Engineer: The target is 5-formyltetrahydrofolate cyclo-ligase from Butyrivibrio.

Target sequence: MTKQEYRKLALKLRDSIPFEKRDKYSKKIAERLIESDSVKMAENILIYYSYRSEVDTKDLIERLIQMGKKVFCPKVIDPKEGIMEFYRITDMDQISEGFHGIPEPVTKDAYETDLGRLHSDTLMIIPGVAFDRECNRIGYKGGFYDRYIPRVPGAKLVAIAFDEQIFDDVFPMESHDMKPDMIISQSRIYI

Starting minibinder: MYTKEEIEKMAFITAQYLFDKYDIEEARKKGEEELKELSEKLGLTEEDIELFRELFEEFLEQFSQ

Here is the predicted structure of the unmutated complex.
């Protein structure tokens, strides 16, 4: 199967999970993540704000702020060029769902993508569309994470996904495709 | 009243989701359905609607490359 065929299948399966199950699974994933060494060791956390049928991050984000982590959420800057930036939030009220329906931070304090250092104190919690058991990731079209991640060398990369998005097949990956260090699902952790 | 940037973000997100989920012809059909729902919910002007259609098709073409 092609990457696009996997995207179509994975989104169909994810969208088909009933809300009550997605909510339960998202809570399990959040607990595994919060208990992980990855979260414990991180000072900065770059995390997506969930939309549609994604693993829900809303309670997770709030908990990470309450734990004293520096939390940053993404905002699309240039959709045609696939550019996003992560902005610091200290309160959930700083995410606007807006009149366009896309949640994004209203704050201006961007995460500093300094190439002059390793970002070893930074954890990125990454969405995706489809994954395999070897931690290969097929993301949304646009290449936003593939372009962002080289700007934060040394950051820990953890993807979160439902079991339904994780396939037994080995994906046809290309050299520019980012690969998370770990995937956490409701059932298990892949390394 | 919405800015061109706001309409662009709406069109981008809609196109990305539909392109990743459906064949391109079906994505076009569902894009019109989404636009109709957004237009009613948000009170889009005819100018907003036409801009959305243009940008949505541009993003679908970009993603197809």

Analyst: Every structure and outcome here is a computed prediction, not a laboratory measurement.

Engineer: Binder Glu6 rests against target Phe99, and binder Asp23 forms a salt bridge with target Lys8. Do E6Y and D23Q together weaken or strengthen the predicted grip?

Analyst: They weaken it. The variant has no reliably modelled placement, so contacts cannot explain why. The starting design remains the baseline.

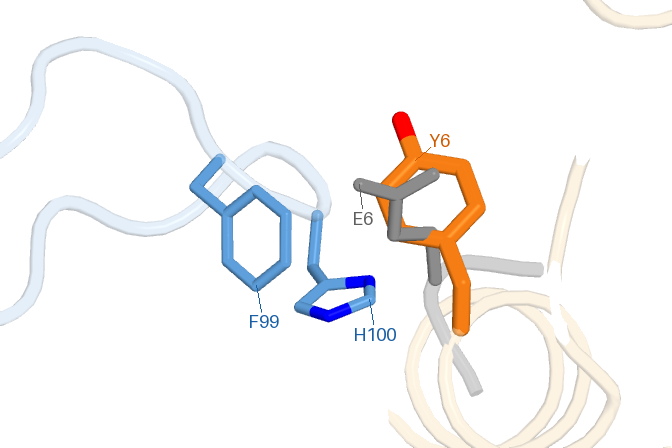
E6Y near target Phe99 and His100, with the old side chain gray, the new one orange and target residues blue. In every panel, a dashed line is a polar contact in that particular model; some don't hold up in repeat predictions, and the text doesn't count them.

Engineer: Binder Phe19 touches target Gln4 and Lys141, its backbone hydrogen-bonding to Gln4. Should F19W count as a gain in binding?

Analyst: No, it is predicted to be neutral and is not kept. Tryptophan adds a hydrogen bond to Gln4, perhaps offset by binder Gln16 losing its packing against Lys141.

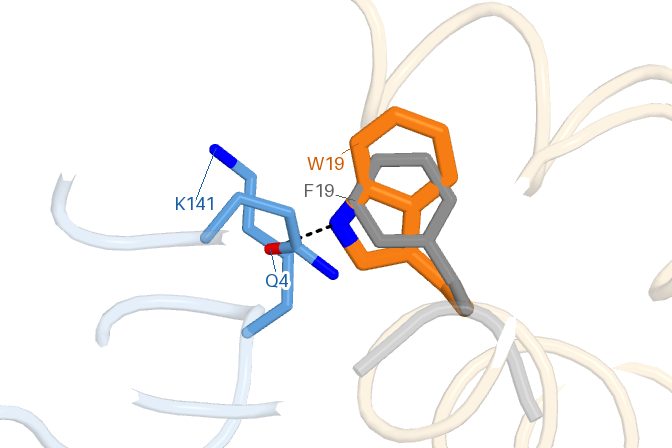
F19W beside target Gln4 and Lys141.

Engineer: Binder Lys21 touches target Leu11 and pairs with Asp15. Does K21Y, with F19R at the position just discussed, at least match the baseline?

Analyst: Yes, it is predicted to surpass it, and both changes carry forward. Binder Tyr21 lies against both target residues and hydrogen-bonds to Asp15, while Arg19 brings a like charge near target Lys141. Tyrosine looks the likelier contributor, but neither change is isolated.

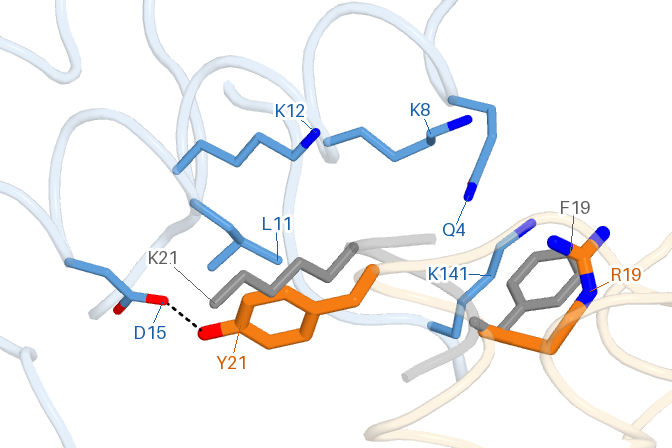
K21Y and F19R among target Gln4, Leu11, Asp15 and Lys141.

Engineer: Binder Lys9 contacts target Val76, His100 and Glu104. Binder Tyr17, Asp23 and Phe63 meet target Arg52, Lys8 and Lys141, respectively. Does combining K9R, Y17N, D23E and F63T raise, lower or preserve binding?

Analyst: It lowers predicted binding sharply, so the baseline stays. Most partners remain, and binder Asn17 hydrogen-bonds to target Tyr51 and Arg52, but binder Arg9 sits near target Lys75. Repulsion there and the loss of two aromatic rings may contribute.

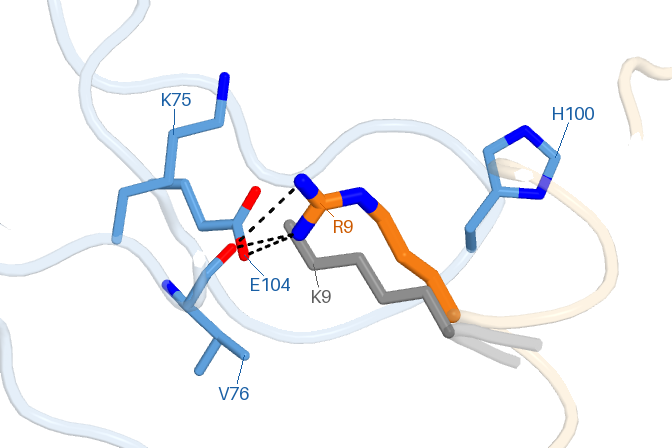
K9R near target Lys75, Val76, His100 and Glu104.

Engineer: What is the expected outcome of Y17D alone, replacing the ring against target Arg52?

Analyst: Probably diminished binding, so tyrosine stays. Aspartate gains a salt bridge to Arg52, but binder Glu8 loses packing against target Lys80. The charge pair may not repay the cost of stripping water from a short carboxylate.

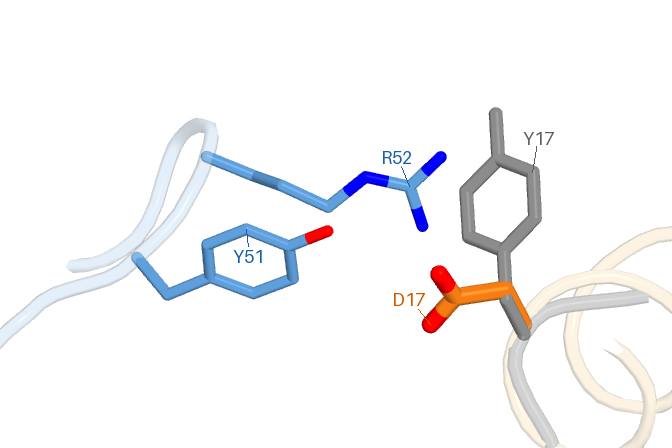
Y17D beside target Tyr51 and Arg52.

Engineer: Binder Glu6, Asp23, Gln62 and Phe63 contact target Phe99, Lys8, Lys80 and Lys141, respectively. Would E6A, D23E, Q62R and F63Y hurt how the binder sticks?

Analyst: Yes, they are predicted to hurt badly and are dropped. All those contacts persist, with extra packing against target Lys80 and Gly142, so the contacts do not explain the loss.

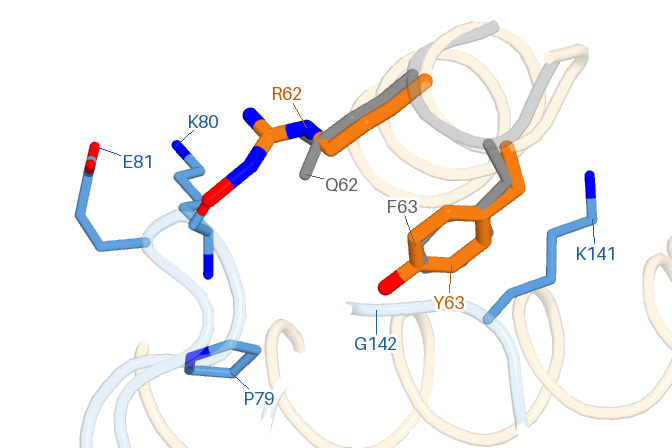
F63Y and Q62R near target Lys80, Lys141 and Gly142.

Engineer: Binder Tyr2, in the opening loop, leans on target Phe99. Does Y2V weaken or strengthen the grip?

Analyst: It weakens the modelled grip, so Tyr2 stays. Valine makes no lasting target contact, probably because it is too short to reach Phe99.

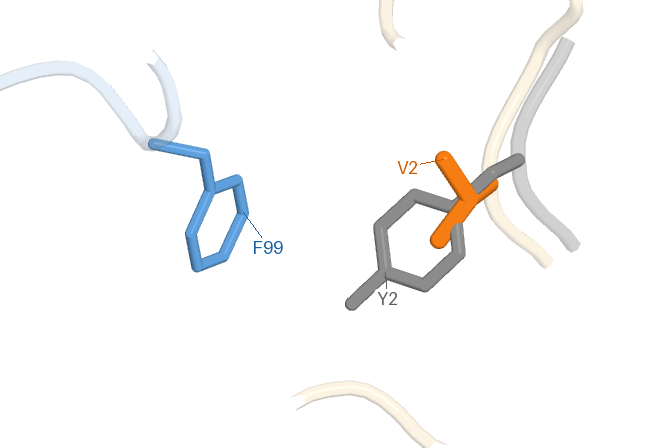
Y2V with target Phe99.

Engineer: Binder Ile13, in the first helix, touches target His100 and Ile102. Is I13Y a gain-of-binding variant?

Analyst: Yes, it gains predicted binding and becomes the baseline. Tyrosine spans target Val76 and Ile102, while binder Leu38 picks up target His100. The larger ring plausibly covers these nonpolar strand residues better in this setting.

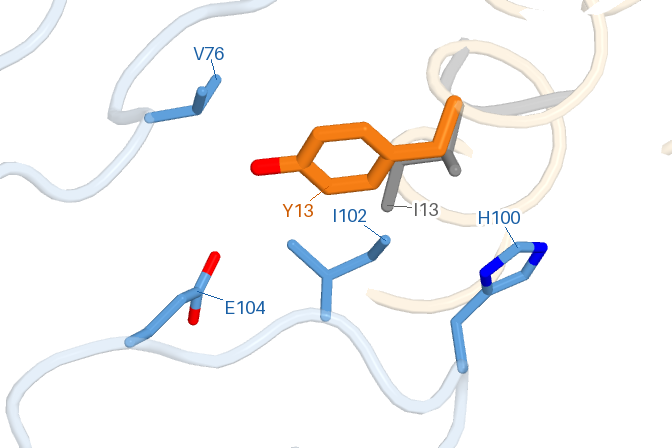
I13Y among target Val76, His100, Ile102 and Glu104.

Engineer: Binder Leu42, in the second helix, only grazes target Phe99. I need something at least as good as the baseline. Does L42Y clear that bar?

Analyst: Yes, it is predicted to match it, though it is not adopted. Tyrosine rests against Phe99 and hydrogen-bonds to its backbone, but binder Leu38 loses target His100, possibly cancelling the benefit.

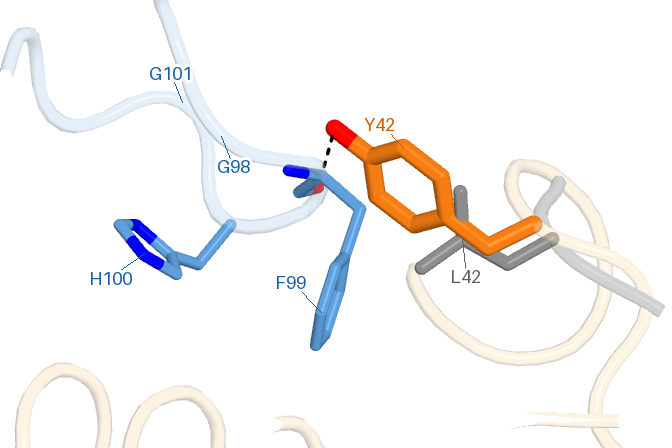
L42Y beside target Phe99 and His100.

Engineer: Binder Tyr13 meets target Val76 and Ile102, and binder Gln16 meets target Tyr140 and Lys141. Binder Arg19 and Tyr21 hydrogen-bond to target Gln4 and Asp15, respectively. Do Y13I, Q16K, R19Y and Y21K raise, lower or preserve binding?

Analyst: They greatly lower predicted binding and are discarded. No dependable bound arrangement emerges. Undoing earlier changes and placing lysine near target Lys141 could both contribute.

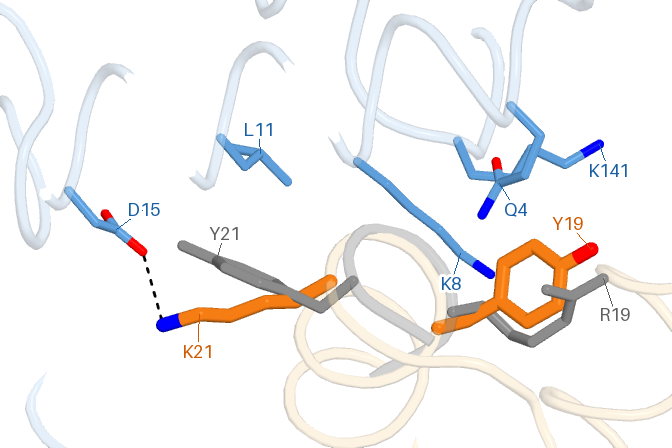
R19Y and Y21K near target Gln4, Leu11, Asp15 and Lys141.

Engineer: Binder Lys9 and Asp20 form salt bridges with target Glu104 and Arg7, respectively. Binder Met10 touches target Phe99 and His100, while binder Glu40 has no regular partner. What is expected from K9Y, M10L, D20N and E40K?

Analyst: Probably improved binding, and all four enter the baseline. Binder Tyr9 hydrogen-bonds to the backbone of target Val76 and Ile77 and lies against Val76 and Pro79. On the binder, Leu10 keeps methionine's partners, Asn20 retains a hydrogen bond to target Lys141's backbone, and Lys40 stays uninvolved. Added packing may outweigh both lost salt bridges, though no single change can be credited.

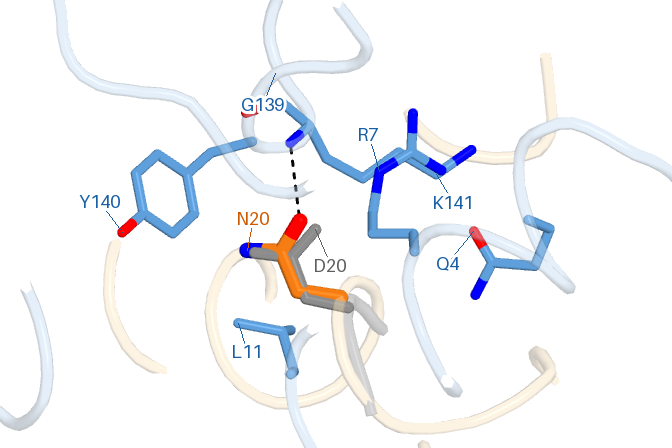
D20N among target Arg7, Tyr140 and Lys141.

Engineer: Binder Gln16 and Phe63 hold target Lys141, binder Tyr21 covers target Leu11 and Asp15, and binder Glu58 pairs with target Lys80. Would Q16D, Y21Q, E58Y and F63Q hurt?

Analyst: Yes, they are predicted to hurt, so the baseline stands. Binder Asp16 only brushes Lys141, Gln21 loses target Asp15, Tyr58 trades the salt bridge for packing, and Gln63 disengages. The lost polar contacts probably add up.

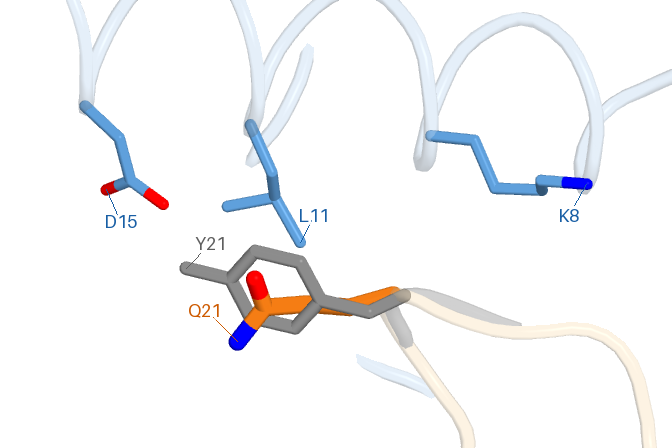
Y21Q near target Lys8, Leu11 and Asp15.

Engineer: Binder Phe12 touches target Val76, Pro79 and Phe144, and binder Tyr13 touches target Val76, His100 and Ile102. Do F12L and Y13M, with Q16W and F63D at the contacts to target Lys141, weaken or strengthen the grip?

Analyst: They weaken the predicted grip severely and are dropped. Binder Leu12 loses Phe144, Met13 loses His100 and Ile102, and Asp63 has no stable partner. Although binder Trp16 reaches target Phe144, binder Tyr9 loses its hydrogen bonds to the target backbone, suggesting that the aromatic cluster sits less well.

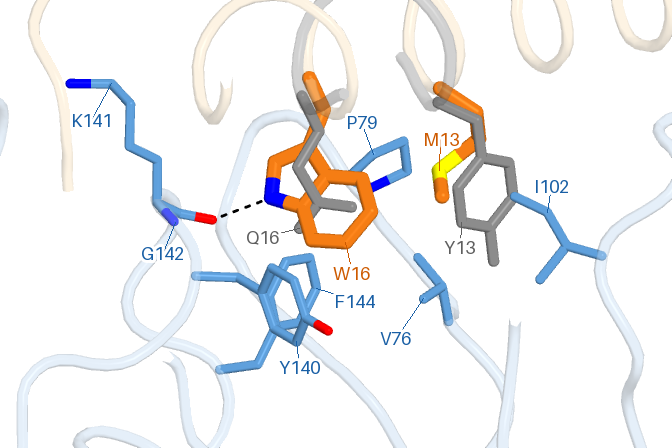
Q16W and Y13M among target Val76, Pro79, Tyr140, Lys141 and Phe144.

Engineer: Binder Tyr2 meets target Phe99, and binder Phe59, in the third helix, covers target Pro79 and Lys80. Should Y2Q with F59L count as a gain?

Analyst: No, the predicted loss is large, and neither is kept. Binder Gln2 still reaches Phe99, but Leu59 scarcely meets Lys80, and binder Glu8 loses its packing and salt bridge there. Uncovering that target loop may matter, though the changes cannot be separated.

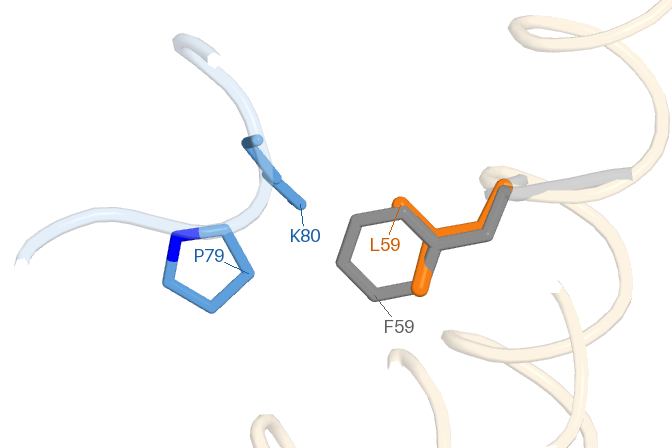
F59L beside target Pro79 and Lys80.

Engineer: Binder Tyr9 bonds to the backbone of target Val76 and Ile77, and binder Tyr13 covers target Val76, His100 and Ile102. Binder Tyr17 and Arg19 meet target Arg52 and Gln4, respectively. Does combining Y9F, Y13I, Y17E and R19S at least equal the baseline?

Analyst: Yes, it roughly matches it in the predictions, without replacing it. Binder Phe9 loses the hydrogen bonds but covers Val76, His100 and Ile102, perhaps compensating for the smaller Ile13. Binder Glu17 forms a salt bridge with target Arg52, and Ser19 removes a like charge near target Lys141.

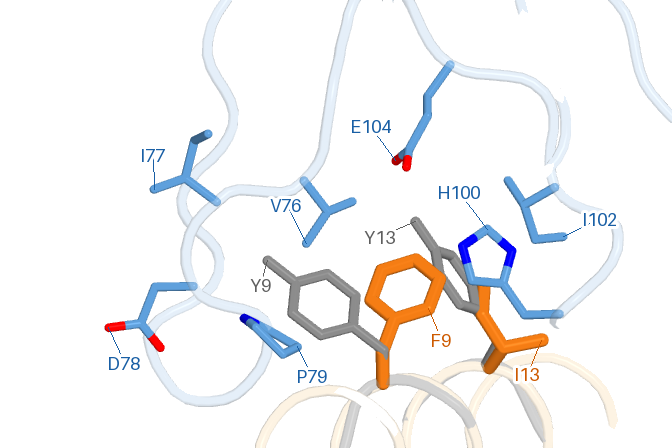
Y9F and Y13I among target Val76, Ile77, His100 and Ile102.

Engineer: Which design is best overall?

Analyst: The one carrying K9Y, M10L, I13Y, F19R, D20N, K21Y and E40K. It has a confidently modelled interface and is predicted to bind far better than the start.

Its sequence: MYTKEEIEYLAFYTAQYLRNYYDIEEARKKGEEELKELSKKLGLTEEDIELFRELFEEFLEQFSQ

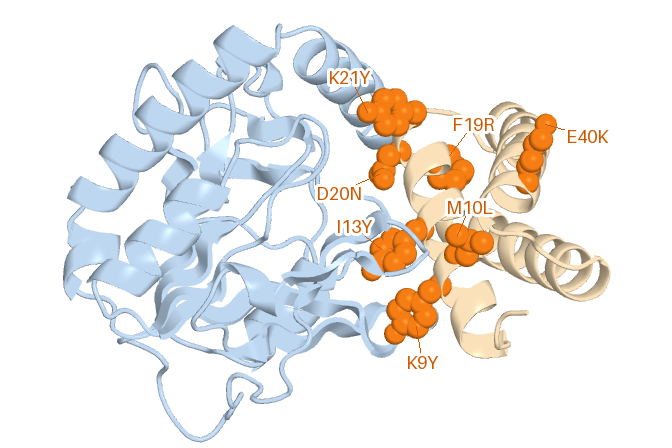
The final complex, with the target pale blue, the binder pale orange and side chains that differ from the start as orange spheres.

Engineer: What does this target want from a binder?

Analyst: The predictions favor aromatic coverage of target Val76, Pro79, Ile102 and Phe144, supplied by binder Tyr9, Phe12 and Tyr13. Around that core, they favor binder Tyr2 against target Phe99, binder Phe59 against target Pro79 and Lys80, and binder Tyr21 across target Leu11 and Asp15. Binder Gln16 and Asn20 offer neutral amides to the backbone of target Lys141, with binder Phe63 alongside. Binder positions 19 and 42 appear more tolerant.

The predictions discourage valine at binder position 2 and aspartate at 17, although the longer glutamate is tolerated at 17 in combination. Shrinking binder Phe12 or Phe59, or replacing Gln16 or Phe63, also looks risky, but that evidence comes only from grouped changes. An extra hydrogen bond or salt bridge does not by itself ensure better predicted binding, especially when packing is lost elsewhere.